The surface this binder covers is mostly helical, with adjoining loops and a little strand, and it mixes nonpolar side chains, charged ones and exposed backbone. It belongs to an HTH arsR-type domain-containing protein from Caldisericota, and the binder is a 112-residue nanobody. All structures and binding effects here come from computation, not measurement.

Target sequence: MKEAKEVFNVLSSELSIRILRLVVGRGEPVCVCEFATALERPSYEISKSLKQLRKISFLCSKRRGKYNYYSVQKINDAAKAVVFDVVAKLKDEIFKEDLNRFVKEVCSVKKR

Starting nanobody: EVQLVESGGGLVQAGGSLRLSCVASGIDVSTSSLAWYRQPPGNERDWVATILLDEIMYADSVKGRFTVSRDNAKNTLYLQMNSLEPEDTATYYCWDVIKQIWGQGTLVTVSS

In silico complex, binder last:
């Protein structure tokens, strides 16, 4: 019961849902700076949501240079997979707007 | 059981076109989140395109040359590849983003 409650608590966040939709749509790993640009939110809010999404095993991360990049984690739990599928089927114009704002390699530029 | 079967690969001259098919069973292509990936010889799999509901996203390297479409009656996802270059040589895979199931792949060879 506690694990299921945690999943739904994390997904009650608009920001968490938008992060998932962006990662599903992009097919390539995404860094914090790229999320911040696309979602128009501060990096500290992005990082907090990413930590929660990793804790429920929806995302995984890999370090590349100075930055962590995030991608969809393989979901072996059947119930979690169904919940993730529901998120992928939500309809809202904000998801399209987020994708339109996405700029690749923002983290690399910010290195300067 | 979810199964994805790619076909339509082959040998084509640079500048030519091919259409790949991914026939699905155990899922409904009209409501699924599906993607195309490709693996060049000796390299990692690269993202090509994702279809998520009514939204289609392309990797920069194929944008303008490749088009994703669905035929819901045939439960099939297509990848139309135009203006092919030798760098497009790869095994092309269909991927269910949520179920995390790969097809077996279809080989595309682009000769100069």
């Amino acid at each position: 019961m506690k694990e299921a409650k945690e999943v739904f608590n994390v997904l009650s966040s608009e920001l968490s849902i938008r992060i998932l939709r962006l990662v599903v749509g992009r097919g390539e790993p995404v860094c914090v700076c790229e999320f911040a640009t696309a979602l128009e939110r501060p990096s500290y809010e992005i990082s907090k949501s990413l930590k929660q999404l990793r804790k429920i095993s929806f995302l995984c991360s890999k370090r590349r240079g100075k930055y962590n990049y995030y991608s969809v984690q393989k979901i072996n739990d059947a119930a979690k997979a169904v919940v993730f599928d529901v998120v992928a089927k939500l309809k809202d114009e904000i998801f399209k707007e987020d994708l339109n704002r996405f700029v690749k390699e923002v983290c690399s530029v910010k290195k300067r | 059981e979810v199964q994805l079967v790619e076909s339509g690969g082959g040998l084509v001259q640079a500048g030519g076109s091919l259409r790949l098919s991914c026939v699905a069973s155990g899922i409904d292509v009209s409501t699924s989140s599906l993607a195309w990936y490709r693996q060049p010889p000796g390299n990692e799999r690269d993202w090509v395109a994702t279809i998520l509901l009514d939204e289609i996203m392309y990797a920069d390297s194929v944008k303008g040359r490749f088009t994703v479409s669905r035929d819901n009656a045939k439960n099939t996802l297509y990848l139309q590849m135009n203006s092919l270059e030798p760098e497009d040589t790869a095994t092309y895979y269909c991927w269910d983003v949520i179920k995390q199931i790969w097809g077996q792949g279809t080989l595309v060879t682009v000769s100069s």

Numbering runs sequentially along each chain rather than following an antibody scheme. At the start, the binder's framework residues Y37 and W47 meet the target's R26 to E28 loop. Its CDR2 reaches from target V24 and G25 across to the stretch between A88 and L99, while CDR3 meets V24, Q73, K74, F84 and D85. Each candidate carries one or two swaps in the binder and is compared with the parent, the best design so far.

The first candidate combines I98R and Q100S and is predicted to bind far more weakly than the parent. In the parent's CDR3, I98 rests against target F84 and D85, and Q100 hydrogen-bonds to the backbone of target Q73 and K74. The candidate cannot be placed reliably on the target. Arginine may suit the aromatic neighbor poorly, and serine may be too short to reach the backbone, but either could be responsible.

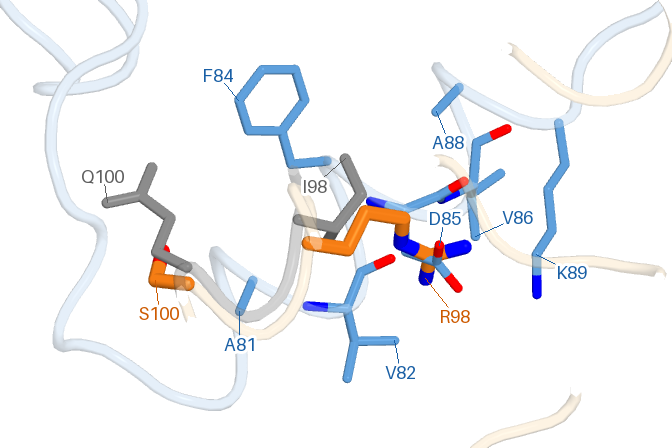
I98R and Q100S laid onto the parent's pose near target F84 and D85, with old side chains gray, new ones orange and target residues blue. Each close-up shows one of several predicted models, with close polar atoms joined by dashes; some don't hold up in repeat predictions, and the text doesn't count them.

With E55V, the model predicts much worse binding. E55, in CDR2, lies against target K96, and with valine there no convincing complex emerges. Valine branches right next to the backbone and might constrain this loop awkwardly, though the contacts cannot confirm that.

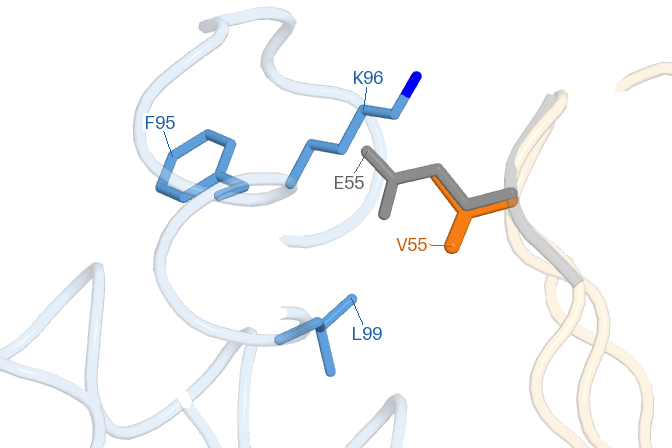
E55V laid onto the parent's pose beside target F95, K96 and L99.

The calculations indicate that E55T with Q100N disfavors complex formation. Binder position 55 moves from target K96 to L99, and the binder gains contacts with V24 and G27 while losing one with K91. Asparagine, one carbon shorter than glutamine, loses the backbone hydrogen bonds and only grazes target K74. That shorter reach is a plausible cost, although the swaps are not separated.

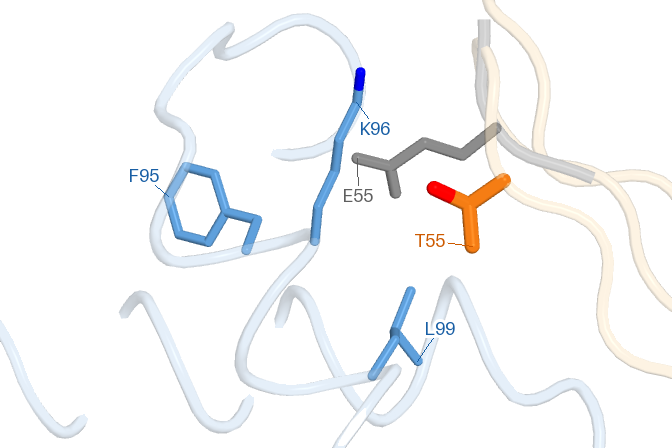
E55T beside target F95, K96 and L99.

The candidate with L52V and E55W is expected to bind about as well as the parent. In CDR2, L52 sits against target V24 and A88, which the smaller valine hardly reaches. Tryptophan keeps the contact with target K96. Position 55 therefore appears not to need a negative charge, though a gain from one swap could mask a loss from the other.

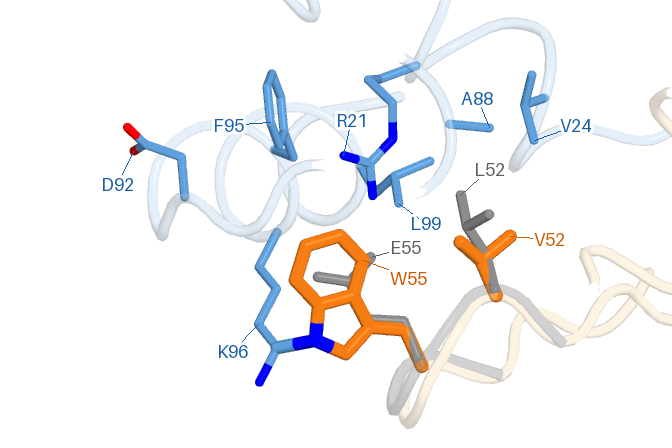
L52V and E55W among target R21, V24, A88 and K96.

Next come T50I and E55M, which together are predicted to bind far more weakly than the parent. T50, in CDR2, lies on target G25 and E55 on K96, but the candidate finds no dependable pose. Glycine has no side chain, so its neighbors approach the backbone closely and isoleucine may not fit. Methionine could also contribute.

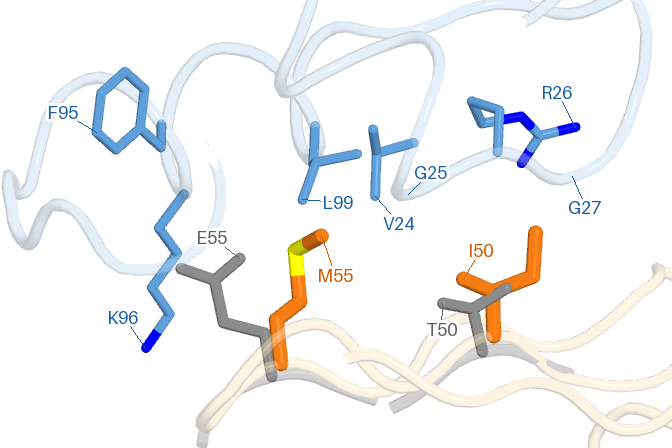
T50I and E55M laid onto the parent's pose near target G25 and K96.

For M57R, the prediction is worse binding. The CDR2 methionine touches target G25 and L99, whereas arginine gives up both and hydrogen-bonds to the target's N100. One bond at the tip of a long, flexible side chain apparently does not repay the loss.

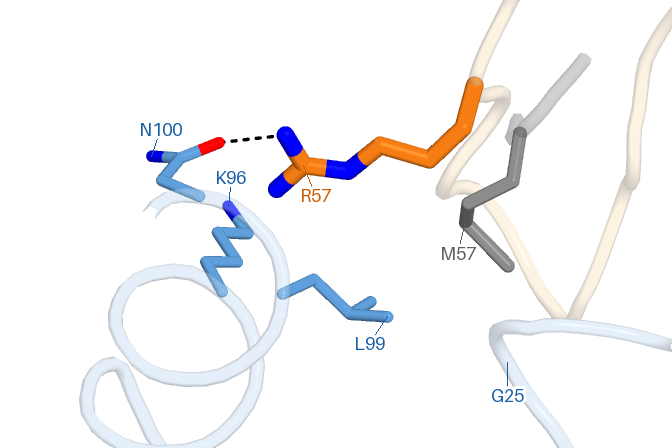
M57R with target G25, L99 and N100.

By calculation, M57N favors complex formation, and this candidate becomes the parent. Asparagine only brushes target G25 and L99, but the contacts around it shift. Binder E55 leaves K96 and forms a salt bridge with target R21, while T50 loosens from G25 and L53 from K91. The gain may come from letting CDR2 settle differently rather than from anything asparagine touches.

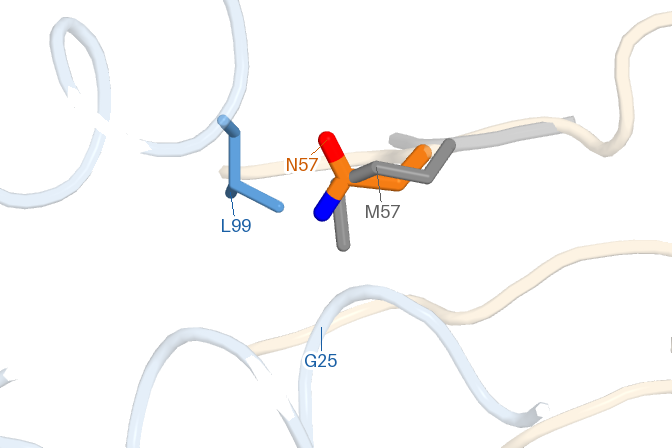
M57N beside target G25 and L99.

The T50L candidate is expected to bind far less tightly than this new parent. Threonine makes only glancing contact with target V24, G25 and G27, yet leucine leaves the complex without a reliable pose. Because this swap comes alone, it shows that the position matters in the model. Extra bulk or the missing hydroxyl could be the reason, so light contact need not mean spare room.

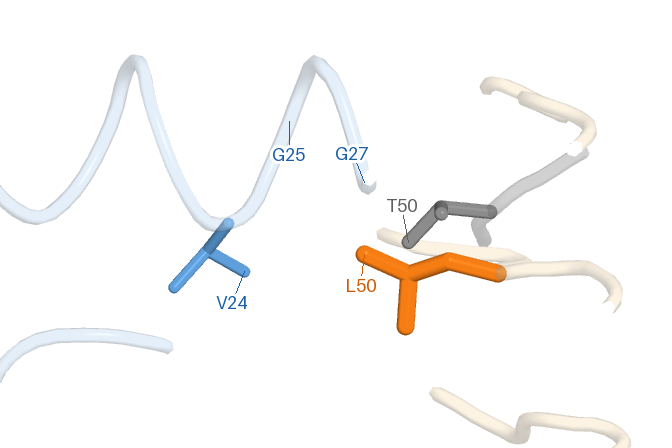
T50L near target V24, G25 and G27.

Pairing L53G with I98F gives a candidate predicted to bind more weakly than the parent. Phenylalanine keeps isoleucine's contacts with target F84 and D85 and adds V24 and A88. Glycine, however, gives up the contact with target K89 and may make CDR2 more flexible. Either that loss outweighs the broader packing or the ring is itself a poor fit.

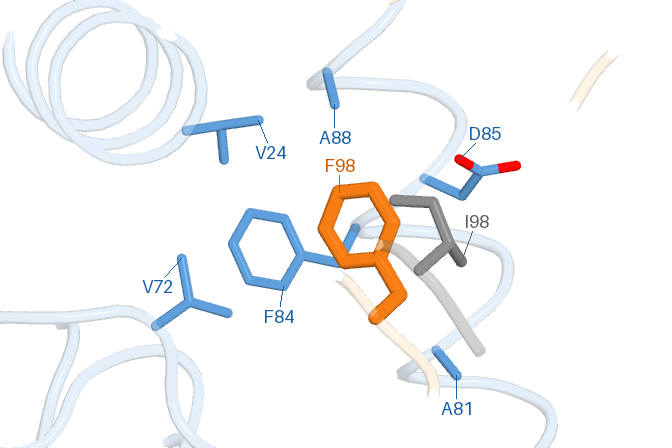
I98F among target V24, F84, D85 and A88.

With T50L and Y58F together, computed binding is much worse. The parent's T50 skims the target around G25, its Y58 in CDR2 has no lasting contact, and the candidate has no trustworthy pose. T50L does this alone, so all we learn about Y58F is that it brings no rescue.

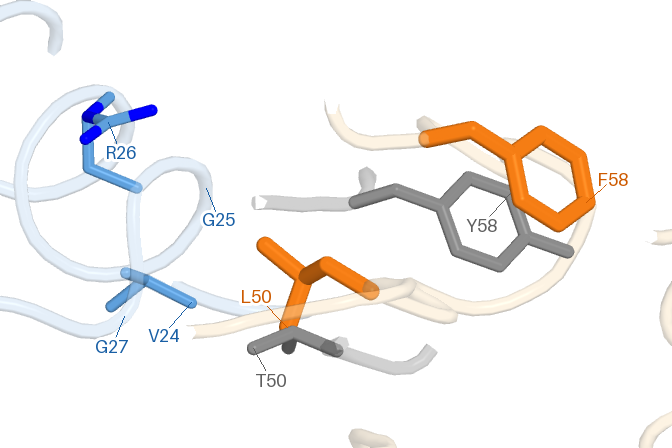
T50L and Y58F near target V24, G25, R26 and G27.

The calculations suggest that T31I with V97T disfavors the complex. In CDR1, a backbone hydrogen bond between T31 and target K89 gives way to simple packing. In CDR3, threonine touches target V24 as lightly as valine does and also grazes V72, while binder I98 gains A88. The lost bond, or a hydroxyl placed beside nonpolar valines, could explain the decline.

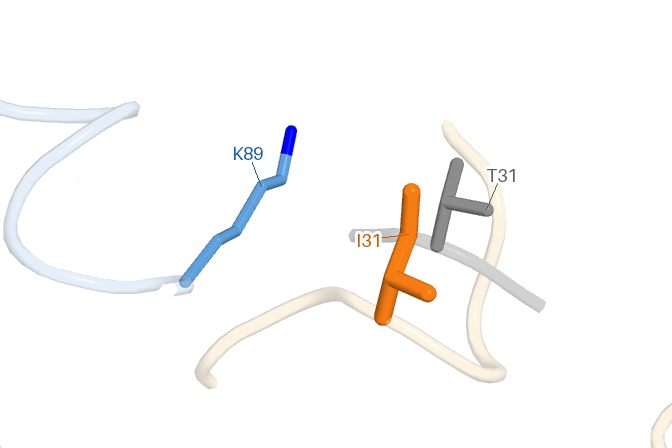
T31I beside target K89.

The candidate carrying T50V and L52K is expected to bind far less tightly than the parent. It gives no credible pose, where the parent has T50 near target G25 and L52 against V24. Valine keeps threonine's shape but lacks its hydroxyl, and lysine brings a positive charge to a nonpolar contact near target R21. Either could be costly.

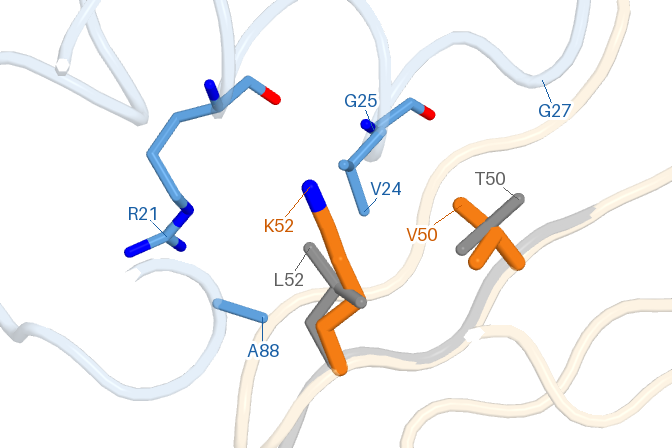
T50V and L52K laid onto the parent's pose near target R21, V24 and G25.

Combining T50S and I98N gives a binder predicted to be far weaker than the parent, again with no settled pose. Serine keeps the hydroxyl near target G25 but drops a methyl group, and asparagine puts a polar amide where isoleucine covers target F84. Losing nonpolar surface is a reasonable explanation, though it cannot be pinned on one swap.

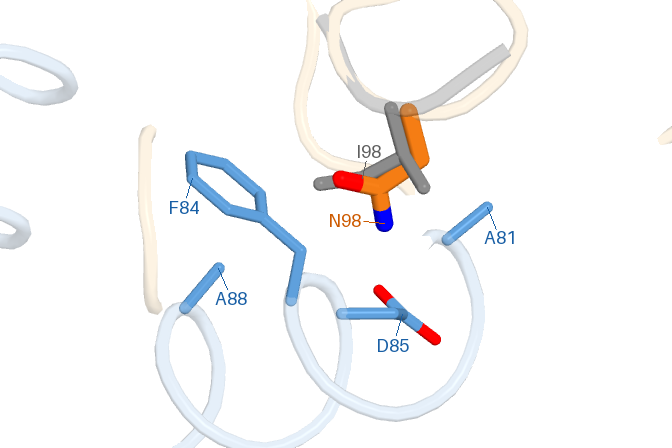
I98N laid onto the parent's pose near target A81, F84, D85 and A88.

With I56T and V97I, the model predicts better binding, and both swaps pass into a new parent. Position 56 in CDR2 has no steady target contact before or after. At 97, one extra carbon turns a glancing touch on target V24 into proper packing. Binder T50 also settles back onto target G25, and N57 now hydrogen-bonds to that glycine's backbone. Better packing on V24 is the natural reading, but I56T may help indirectly.

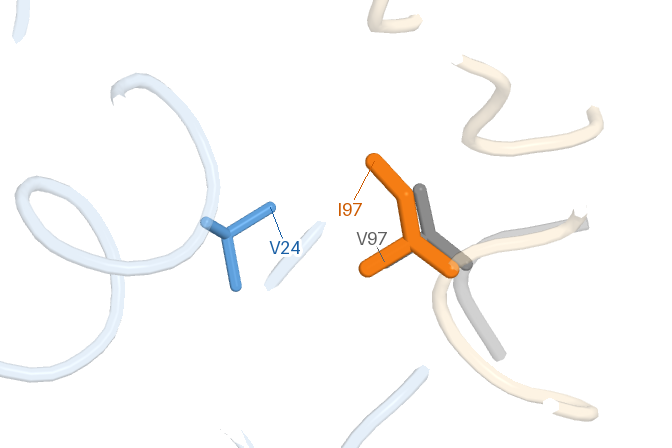
V97I beside target V24.

The calculations indicate that N57L with Q100K strongly disfavors complex formation. Leucine packs against target G25 and L99 but cannot make asparagine's hydrogen bond. Lysine still lies along target K74, now like charge beside like charge, and loses glutamine's bonds to the V72 and K74 backbone. Binder T50 gains a bond to G25, which apparently does not make up for removing both amides.

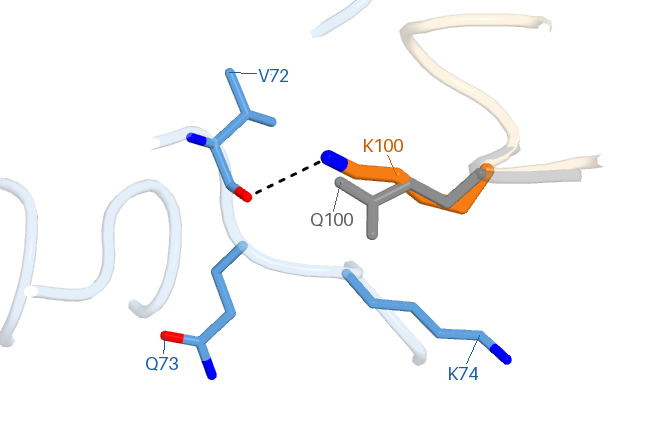
Q100K beside target V72, Q73 and K74.

The candidate with S32A and E55G is predicted to bind more tightly than the parent, and both swaps are kept. Neither position 32 in CDR1 nor the new glycine has a steady target contact. E55's salt bridge disappears, but binder D54 takes over the pairing with target R21, and L53 regains K91. Glycine may let the loop turn in a way the branched valine and threonine do not, although S32A could share the credit.

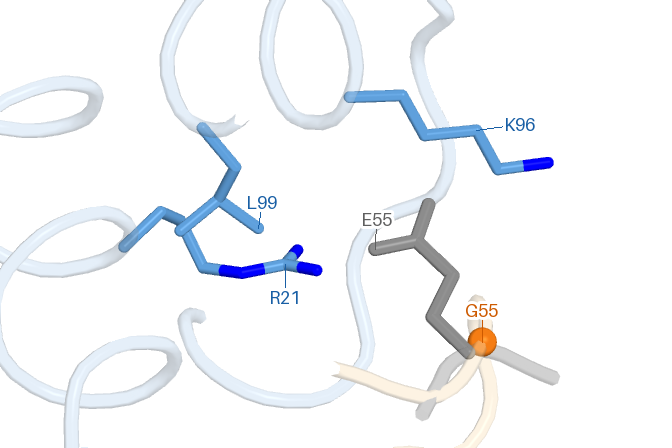
E55G near target R21, K96 and L99.

This last candidate is the best overall. It carries S32A, E55G, I56T, M57N and V97I, has a confidently modelled interface, and is predicted to bind far better than the starting nanobody.

Final nanobody: EVQLVESGGGLVQAGGSLRLSCVASGIDVSTASLAWYRQPPGNERDWVATILLDGTNYADSVKGRFTVSRDNAKNTLYLQMNSLEPEDTATYYCWDIIKQIWGQGTLVTVSS

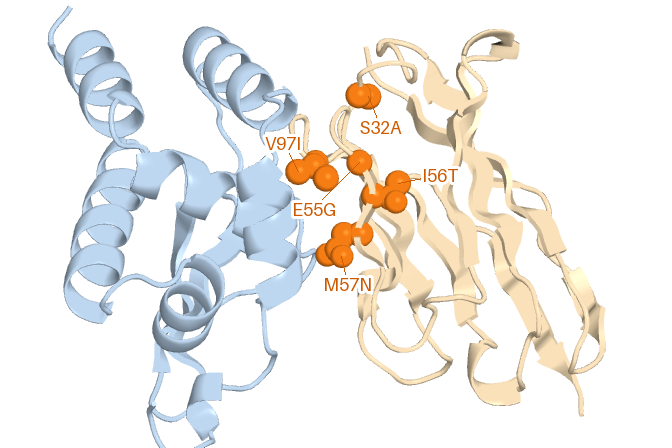
The final complex, with the target pale blue, the binder pale orange and side chains that differ from the start shown as orange spheres.

Against this target, the predictions favor medium-sized nonpolar side chains on the helices: binder L52 and I97 against target V24, and I98 against F84 and D85, with L53 along K89 and K91. They favor amides of the right length where target backbone is exposed, with N57 bonding to G25 and Q100 to V72. An acidic CDR2 residue pairs with target R21 in every improved design, finally as D54 next to a glycine at 55. Framework Y37 and W47 hold the target's R26 to E28 loop in both the starting and final models, though neither is varied.

The predictions also favor keeping threonine at binder position 50, since every candidate that replaces it fares far worse. They argue against valine at 55 and arginine at 57. More tentatively, because the evidence comes from paired swaps, they argue against polar or charged residues at 52, 97 and 98, removing the side chain at 53, and replacing the glutamine at 100.